The target was protein NATD1 from Teleostei.

Target sequence: ETARIKTMRPSSLVTSPPDSRPAVVMAQAAQMNVLDINTPLRVEHDKKRRQFNIRLNGSHDRAVLLYEYVGKKTVDLQHTEVPEAYRGREIAKHLAKAAMDFVVEEDLKAHLTCWYIQKYVKENPHPHYLEHILH

Starting nanobody (VHH), numbered sequentially along the chain: EVQLVESGGGLVQPGGSLTLSCAASGFTYRLLSDAWYRQAPGKKRELVAGINSSGRTNYDDSVKGRFTISRDNAKNSVYLQMNSLRAEDTAVYYCARKYLPEDLEIKEVWGQGTLVTVSS

Predicted starting complex, target first:
């Protein structure tokens, strides 16, 4: 007799976040205009302004991660901000990854002033990230 | 809109000291960093010292041990204490503030500069 076919778990077009970040998932009609959970977030790196950003809903709304050069090959990863309506969607994680990948790719040293990036590295303690971090 | 006004520049002999002040006015939603830059004639503007929102400081190697940046949040002012001055420190010194307004469009504002001349 053939092996039992595993049924795929049904997925909803709108799902609760994996933690208790509720505002976008509380899905009133206005909130259904927020990012599609299944659409990949695109991180843009503006080297002139020294920021990473994700444009939200094609509007002027954006999530940002801001950094500054504090030496020739040294940056300070200073601040991450996600608009309140978009929090709980793991958006800041994508910004932090892009920033750390940039630090590694460009062979920079980095101070982590932003609390979220500190959290991100603590949760993702890859040796190639850690060797670039200044304390 | 934030505005910055530097003061404290002047003529000083080698080995002397000066304190530069930068008075900030206007509202910031999130302060990111304050910094002092300098520009000597015919040269590019260069970072001298910075201080971020948590108070962490950074210095160009040529000024470490001689210059100290500080910030007084109650007075909304930033200072550069310059000790053991050398002729090569002669430049126009600018303070700059990088901040994030509520619309999340980063702003960088600069003062008009204050001249420091180090000569005998």
């Amino acid at each position: 007799e053939t092996a039992r076919i595993k049924t795929m778990r049904p997925s909803s077009l709108v799902t609760s976040p994996p933690d208790s970040r509720p505002a976008v998932v509380m899905a009133q009609a206005a909130q259904m205009n927020v990012l599609d959970i299944n659409t990949p977030l695109r991180v843009e790196h503006d080297k002139k302004r020294r920021q990473f950003n994700i444009r939200l809903n094609g509007s002027h709304d954006r999530a940002v991660l801001l950094y500054e050069y504090v030496g020739k090959k040294t940056v300070d990863l200073q601040h991450t901000e996600v608009p309140e309506a978009y929090r709980g969607r793991e958006i800041a994680k994508h910004l932090a990854k892009a920033a750390m990948d940039f630090v590694v790719e460009e062979d920079l040293k980095a101070h982590l002033t932003c609390w979220y990036i500190q959290k991100y590295v603590k949760e993702n303690p890859h040796p190639h990230y850690l060797e670039h971090i200044l304390h | 809109e934030v505005q910055l006004v530097e003061s404290g520049g002047g003529l000083v002999q080698p080995g002397g000291s000066l304190t530069l002040s930068c008075a900030a006015s206007g509202f910031t939603y999130r302060l990111l960093s304050d910094a002092w830059y300098r520009q000597a004639p015919g040269k590019k503007r260069e970072l001298v010292a910075g201080i971020n929102s948590s108070g962490r400081t950074n210095y160009d190697d040529s000024v470490k041990g001689r210059f100290t940046i500080s910030r007084d949040n109650a007075k909304n002012s930033v200072y550069l204490q310059m000790n053991s001055l050398r002729a090569e420190d002669t430049a126009v010194y600018y303070c700059a503030r990088k901040y994030l307004p509520e619309d999340l469009e980063i702003k960088e504002v600069w003062g008009q500069g204050t001249l420091v001349t180090v000569s005998s």

Nothing was measured in the laboratory; all structures and effects on binding were computed.

The first step made the change R30→I in the binder's CDR1, where the arginine had packed against and hydrogen-bonded to target H79 and formed a salt bridge with target E81. The variant was predicted to lower affinity and was dropped. It could not be placed on the target with confidence. Isoleucine has no polar tip, so the loss probably reflected the missing bonds to those two residues.

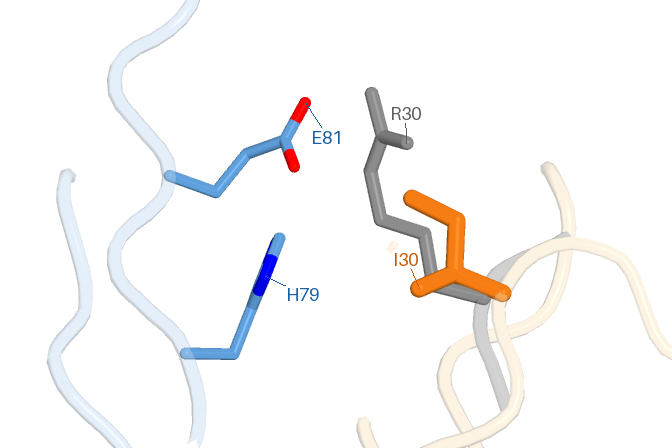
R30→I laid onto the starting pose near target H79 and E81, with the old side chain gray, the new one orange and target residues blue. Each close-up shows one of several predicted models, with close polar atoms joined by dashes; the text goes by what most predictions agree on, which may be fewer bonds.

The parent sequence, meaning the best design so far, next received K98→E in CDR3. The lysine had made a salt bridge with target E68 and a hydrogen bond to the backbone of Y67, while lying near the like charge of R50. This binder underperformed the parent sequence in predicted binding and was set aside. No reliable pose emerged. Glutamate might have suited R50, but facing E68 with another negative charge likely cost more.

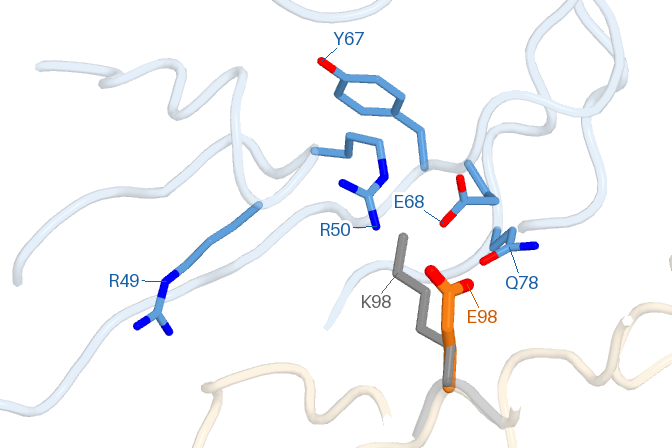
K98→E laid onto the parent's pose, with target R49, R50, Y67, E68 and Q78.

In CDR2, binder N58 had rested against target V70 and hydrogen-bonded to its backbone. Binding was modelled for N58→F, which helped, and the variant became the parent sequence. The phenylalanine gave up the hydrogen bond but packed against target V70, D76 and H111. In this pose, covering that patch with a broad, flat ring was apparently worth more than the polar contact.

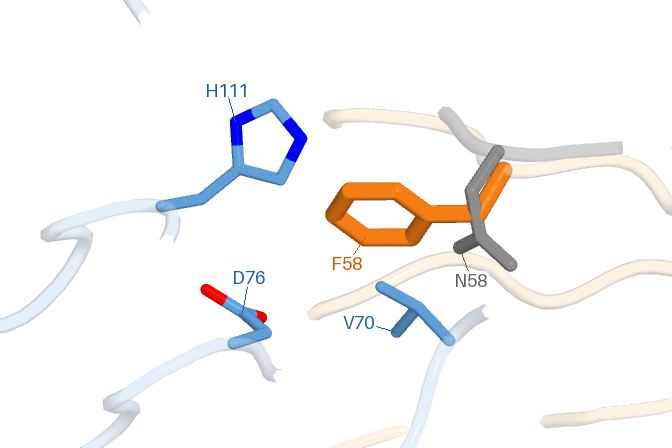
N58→F beside target V70, D76 and H111.

The next step, L104→V, shortened a CDR3 leucine that had lain against target E81. Predicted binding went down sharply, and the leucine was kept. The variant had no dependable placement. Valine is shorter and branches closer to the backbone, so it may have failed to reach the target or altered the shape of the loop.

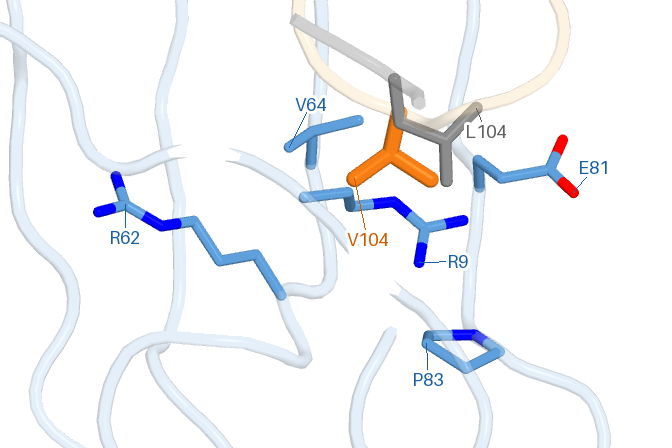
L104→V with target R9, R62, V64, E81 and P83.

The binder was then altered by L100→N, at a CDR3 position that had packed against target L66. Its modelled grip loosened greatly, and the change was discarded. The bound arrangement was left uncertain. Asparagine is close to leucine in size but polar, which suggested that the hydrophobic character of the leucine pairing mattered.

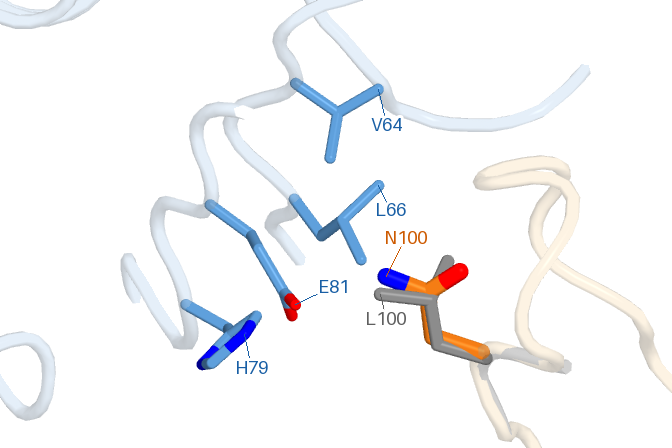
L100→N overlaid on the parent's pose, with target V64, L66, H79 and E81.

Two CDR1 changes came together in R30→S and L32→I. Binder R30 had touched target H79 and paired with E81, while binder L32 had sat against target L66 and H79. For this variant, computed association was strongly disfavored relative to the parent sequence, and neither change was retained. There was no trustworthy pose to inspect. Serine probably fell short of E81, and isoleucine may have fitted less well, but their effects could not be separated.

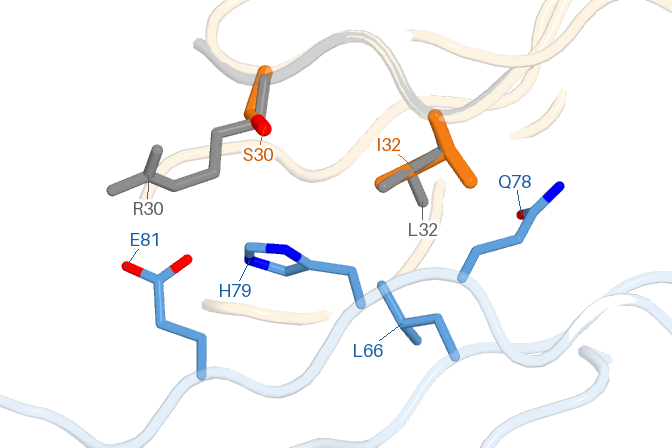
R30→S and L32→I overlaid on the parent's pose, with target L66, Q78, H79 and E81.

F58→M replaced the CDR2 ring that had covered target V70, D76 and H111. The variant was predicted to be strongly affinity-lowering, so phenylalanine stayed. Its contacts could not be assigned with confidence. Hydrophobicity alone seemed insufficient here, perhaps because a flexible methionine occupied the space without offering a flat packing face.

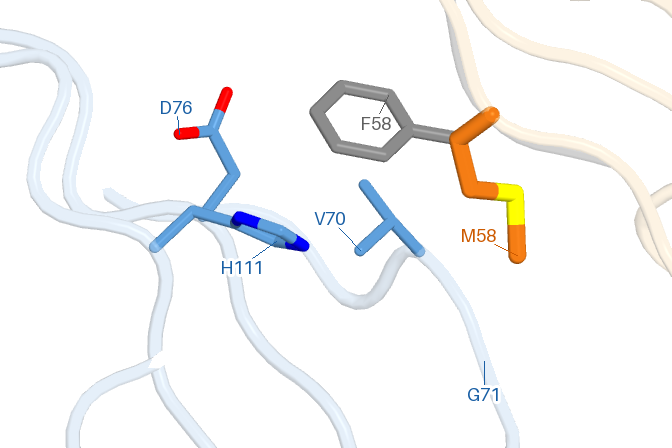
F58→M laid onto the parent's pose, with target V70, G71, D76 and H111.

F58→Y added a hydroxyl to the same ring over target V70, D76 and H111. This binder roughly matched the parent sequence in predicted binding and did not replace it. The tyrosine packed against V70 alone. Either aromatic residue therefore appeared acceptable, and direct contact with D76 and H111 did not seem essential at this position.

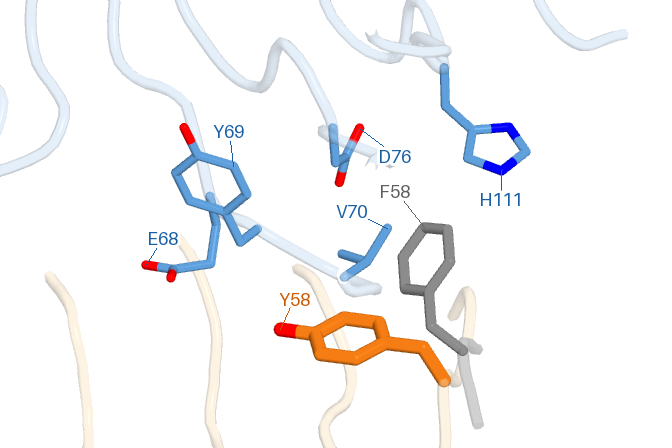
F58→Y with target E68, Y69, V70, D76 and H111.

Back in CDR3, binding was modelled for L104→I, which swapped the leucine lying against target E81 for its isomer. The change hurt predicted binding badly and was not kept. No convincing pose was obtained. Because isoleucine matches leucine in volume and shares valine's branch next to the backbone, the results at this position pointed to side-chain shape more than size.

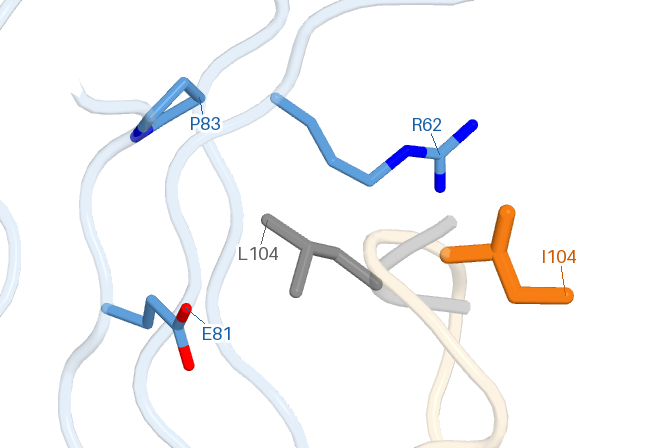
L104→I superposed on the parent's pose, with target R62, E81 and P83.

R30→N put a short amide in place of the CDR1 arginine that had leaned on target H79 and formed a salt bridge with E81. Computed binding fell steeply, and the arginine remained. The variant's position on the target was unresolved. Asparagine can form hydrogen bonds, but it probably lacked the length to lie along H79 and still reach E81.

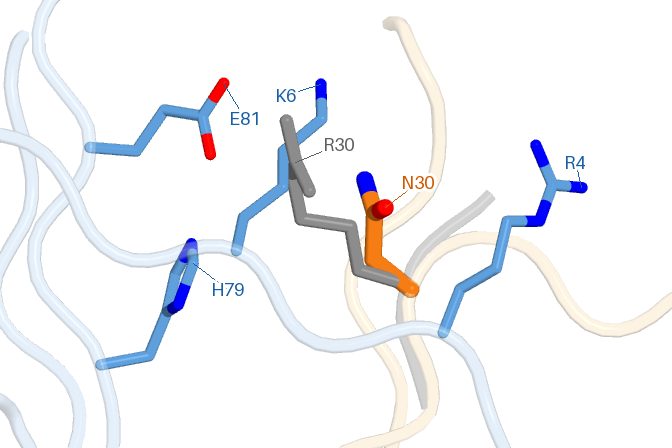
R30→N with target R4, K6, H79 and E81.

The binder was next altered by R30→K and F58→M together. The arginine had engaged target H79 and E81, and the phenylalanine target V70, D76 and H111. The predicted grip became much looser, and both changes were dropped. No pose could be trusted. F58→M alone had already produced a large loss, so this step said little about whether lysine could stand in for arginine.

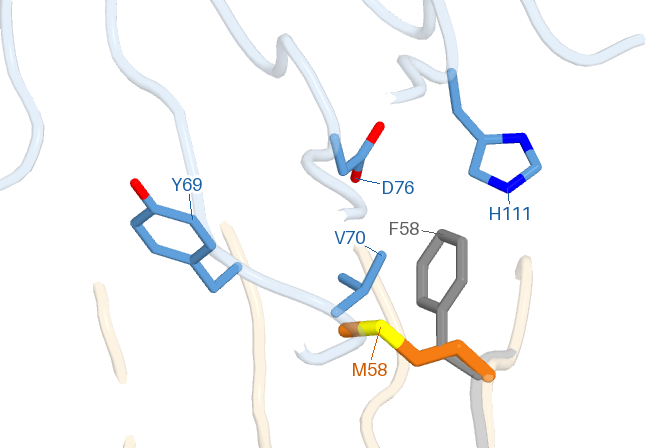
F58→M superposed on the parent's pose, with target Y69, V70, D76 and H111.

F58→R introduced a positive charge where the CDR2 ring had met target V70, D76 and H111. Association was predicted to be heavily disfavored relative to the parent sequence, which was retained. The prediction gave no reliable contacts. Although the acidic D76 lay nearby, a long, flexible, charged side chain was probably a poor partner for the nonpolar V70.

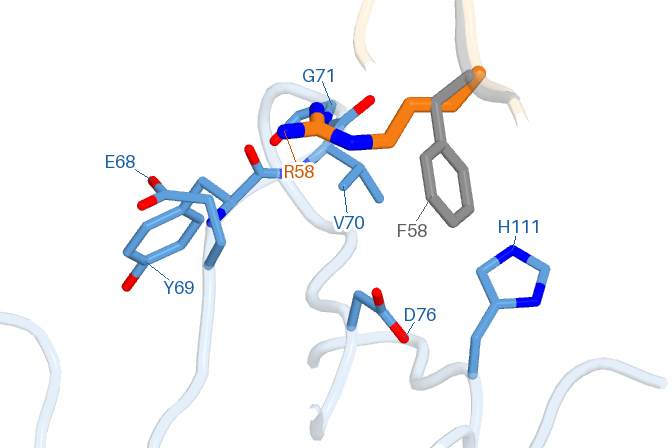
F58→R laid onto the parent's pose, with target E68, Y69, V70, G71, D76 and H111.

Elsewhere in CDR2, N52→L removed an amide that had hydrogen-bonded to target D76 and T113. The variant was predicted to be strongly affinity-enhancing and became the parent sequence. The leucine packed against target E68, V70, D76 and Q78, and the binder shifted on the target. The backbone of binder L32 gained a hydrogen bond to target Q78, and binder R56 settled against target V70 and D76. Packing was lost between binder L32 and target H79, binder L47 and target V70, and binder F58 and target D76.

Charged and polar side chains have nonpolar stems, and together with V70 these probably formed a good seat for leucine. Some of the gain may also have come from the shifted pose.

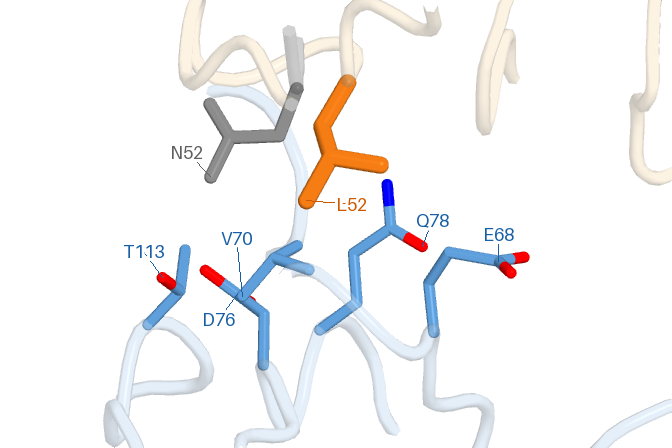
N52→L among target E68, V70, D76, Q78 and T113.

The following step combined E105→L and I106→A in CDR3. In the parent sequence, the glutamate had formed a salt bridge with target R62, and the isoleucine had touched target Q51 and L66. This binder outperformed the parent sequence in modelled binding, and both changes were carried forward. L105 lay against target R49 and R62, while the backbone of A106 hydrogen-bonded to target R49 and Q51. Further hydrogen bonds joined the backbones of binder D103 and L104 to target R62 and Q51, respectively, and binder K98 to the backbone of target Y67. Binder Y29 lost its hydrogen bond to target E81, and binder L32 and R56 lost their respective packing against target L66 and V70.

The smaller alanine may have let the loop's backbone approach while leucine covered the arginine stems, but neither change was tried alone.

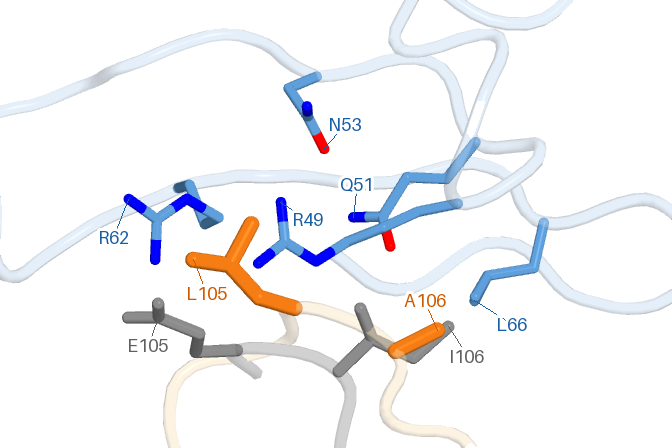
E105→L and I106→A with target R49, Q51, N53, R62 and L66.

Binding was then modelled for F58→G, which removed a CDR2 ring that by now touched only target V70. The change neither helped nor hurt appreciably in the prediction, and F58 stayed. Glycine only grazed V70, while binder L32 gained packing against target L66, binder R56 met target D76, and binder E108 formed a salt bridge with target R50. The ring may have mattered less once L52 covered V70 and D76, or the added contacts may have compensated.

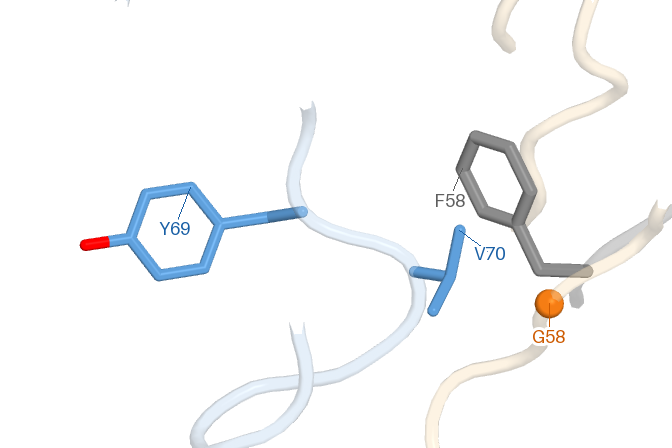
F58→G beside target Y69 and V70.

R30→Q took the charge from the CDR1 residue that had packed against and hydrogen-bonded to target H79 and paired with E81. Predicted binding stayed about level, and the parent sequence was unchanged. Glutamine kept both kinds of contact with H79 and hydrogen-bonded to E81. Reach and a polar tip thus seemed more important than charge, although isoleucine and asparagine had been tried in earlier parent sequences.

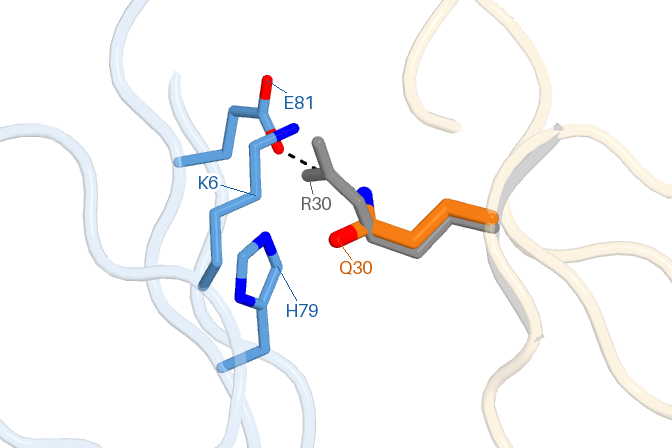
R30→Q with target K6, H79 and E81.

The binder was altered by D103→W at a CDR3 position that had contacted target R62 through its backbone. Its computed grip remained much as it was, and the change was not adopted. The backbone hydrogen bond persisted, binder Y29 gained packing and a hydrogen bond with target E81, and binder L32 touched target L66. A contact made through the main chain plausibly explained why such different side chains were tolerated.

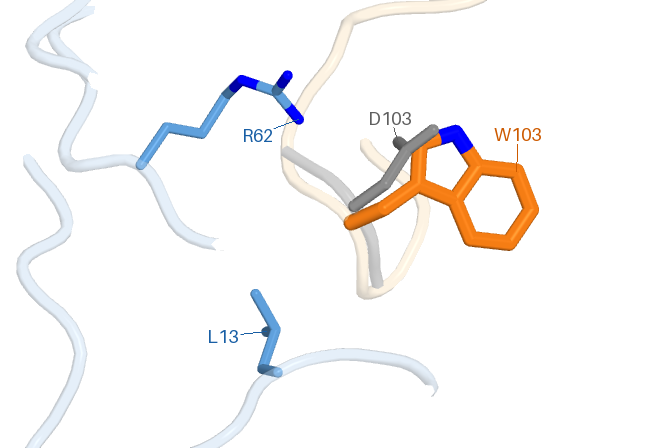
D103→W near target L13 and R62.

R56→K exchanged a CDR2 arginine that had formed a salt bridge with target D76 and had both packed against and hydrogen-bonded to H111. Predicted association was on par with the parent sequence, which was kept. Lysine retained only the hydrogen bond to H111, and binder L52 lost contact with target V70 and Q78. New salt bridges from binder D60 to target K72 and binder E108 to target R50, along with binder L32 packing against target L66, may have offset those losses.

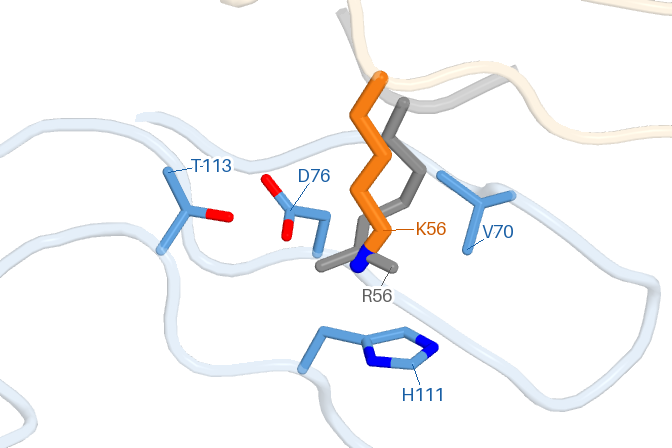
R56→K with target V70, D76, H111 and T113.

The best design overall carried N52→L, N58→F, E105→L and I106→A. It was predicted to bind far better than the starting nanobody, with a confidently modelled interface.

Final sequence: EVQLVESGGGLVQPGGSLTLSCAASGFTYRLLSDAWYRQAPGKKRELVAGILSSGRTFYDDSVKGRFTISRDNAKNSVYLQMNSLRAEDTAVYYCARKYLPEDLLAKEVWGQGTLVTVSS

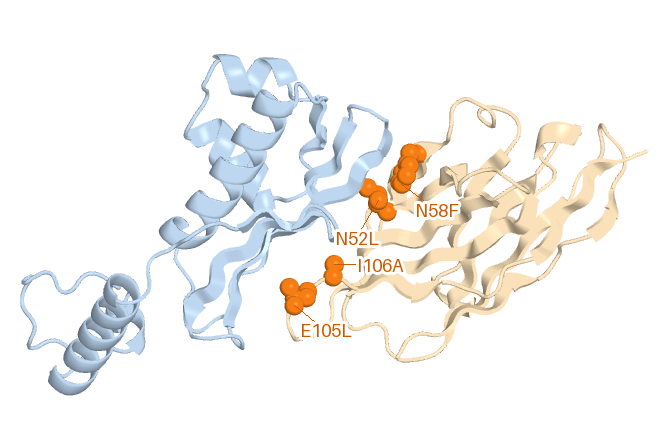
The whole final complex, with the target pale blue, the binder pale orange and the side chains that differ from the start as orange spheres.

Taken together, the predictions favored a binder that laid leucines across the target's strands and flanked them with long polar side chains. Binder L52 suited the patch of target E68, V70, D76 and Q78, binder L100 met target L66, and binder L104 fitted against target R62, V64 and E81. Binder position 30 did best with arginine or glutamine reaching target H79 and E81, and position 98 with lysine facing target E68. The binder pair L105 and A106 was favored, accompanied by backbone hydrogen bonds from CDR3 to target R49, Q51 and R62. An aromatic residue at binder position 58 was useful in the earlier pose but dispensable in the final design, which also tolerated lysine at 56 and tryptophan at 103.

The predictions argued against isoleucine or asparagine at binder position 30, glutamate at 98, asparagine at 100, valine or isoleucine at 104, and methionine or arginine at 58. All of those losses were computed before N52→L shifted the pose, so their size in the final design remained untested.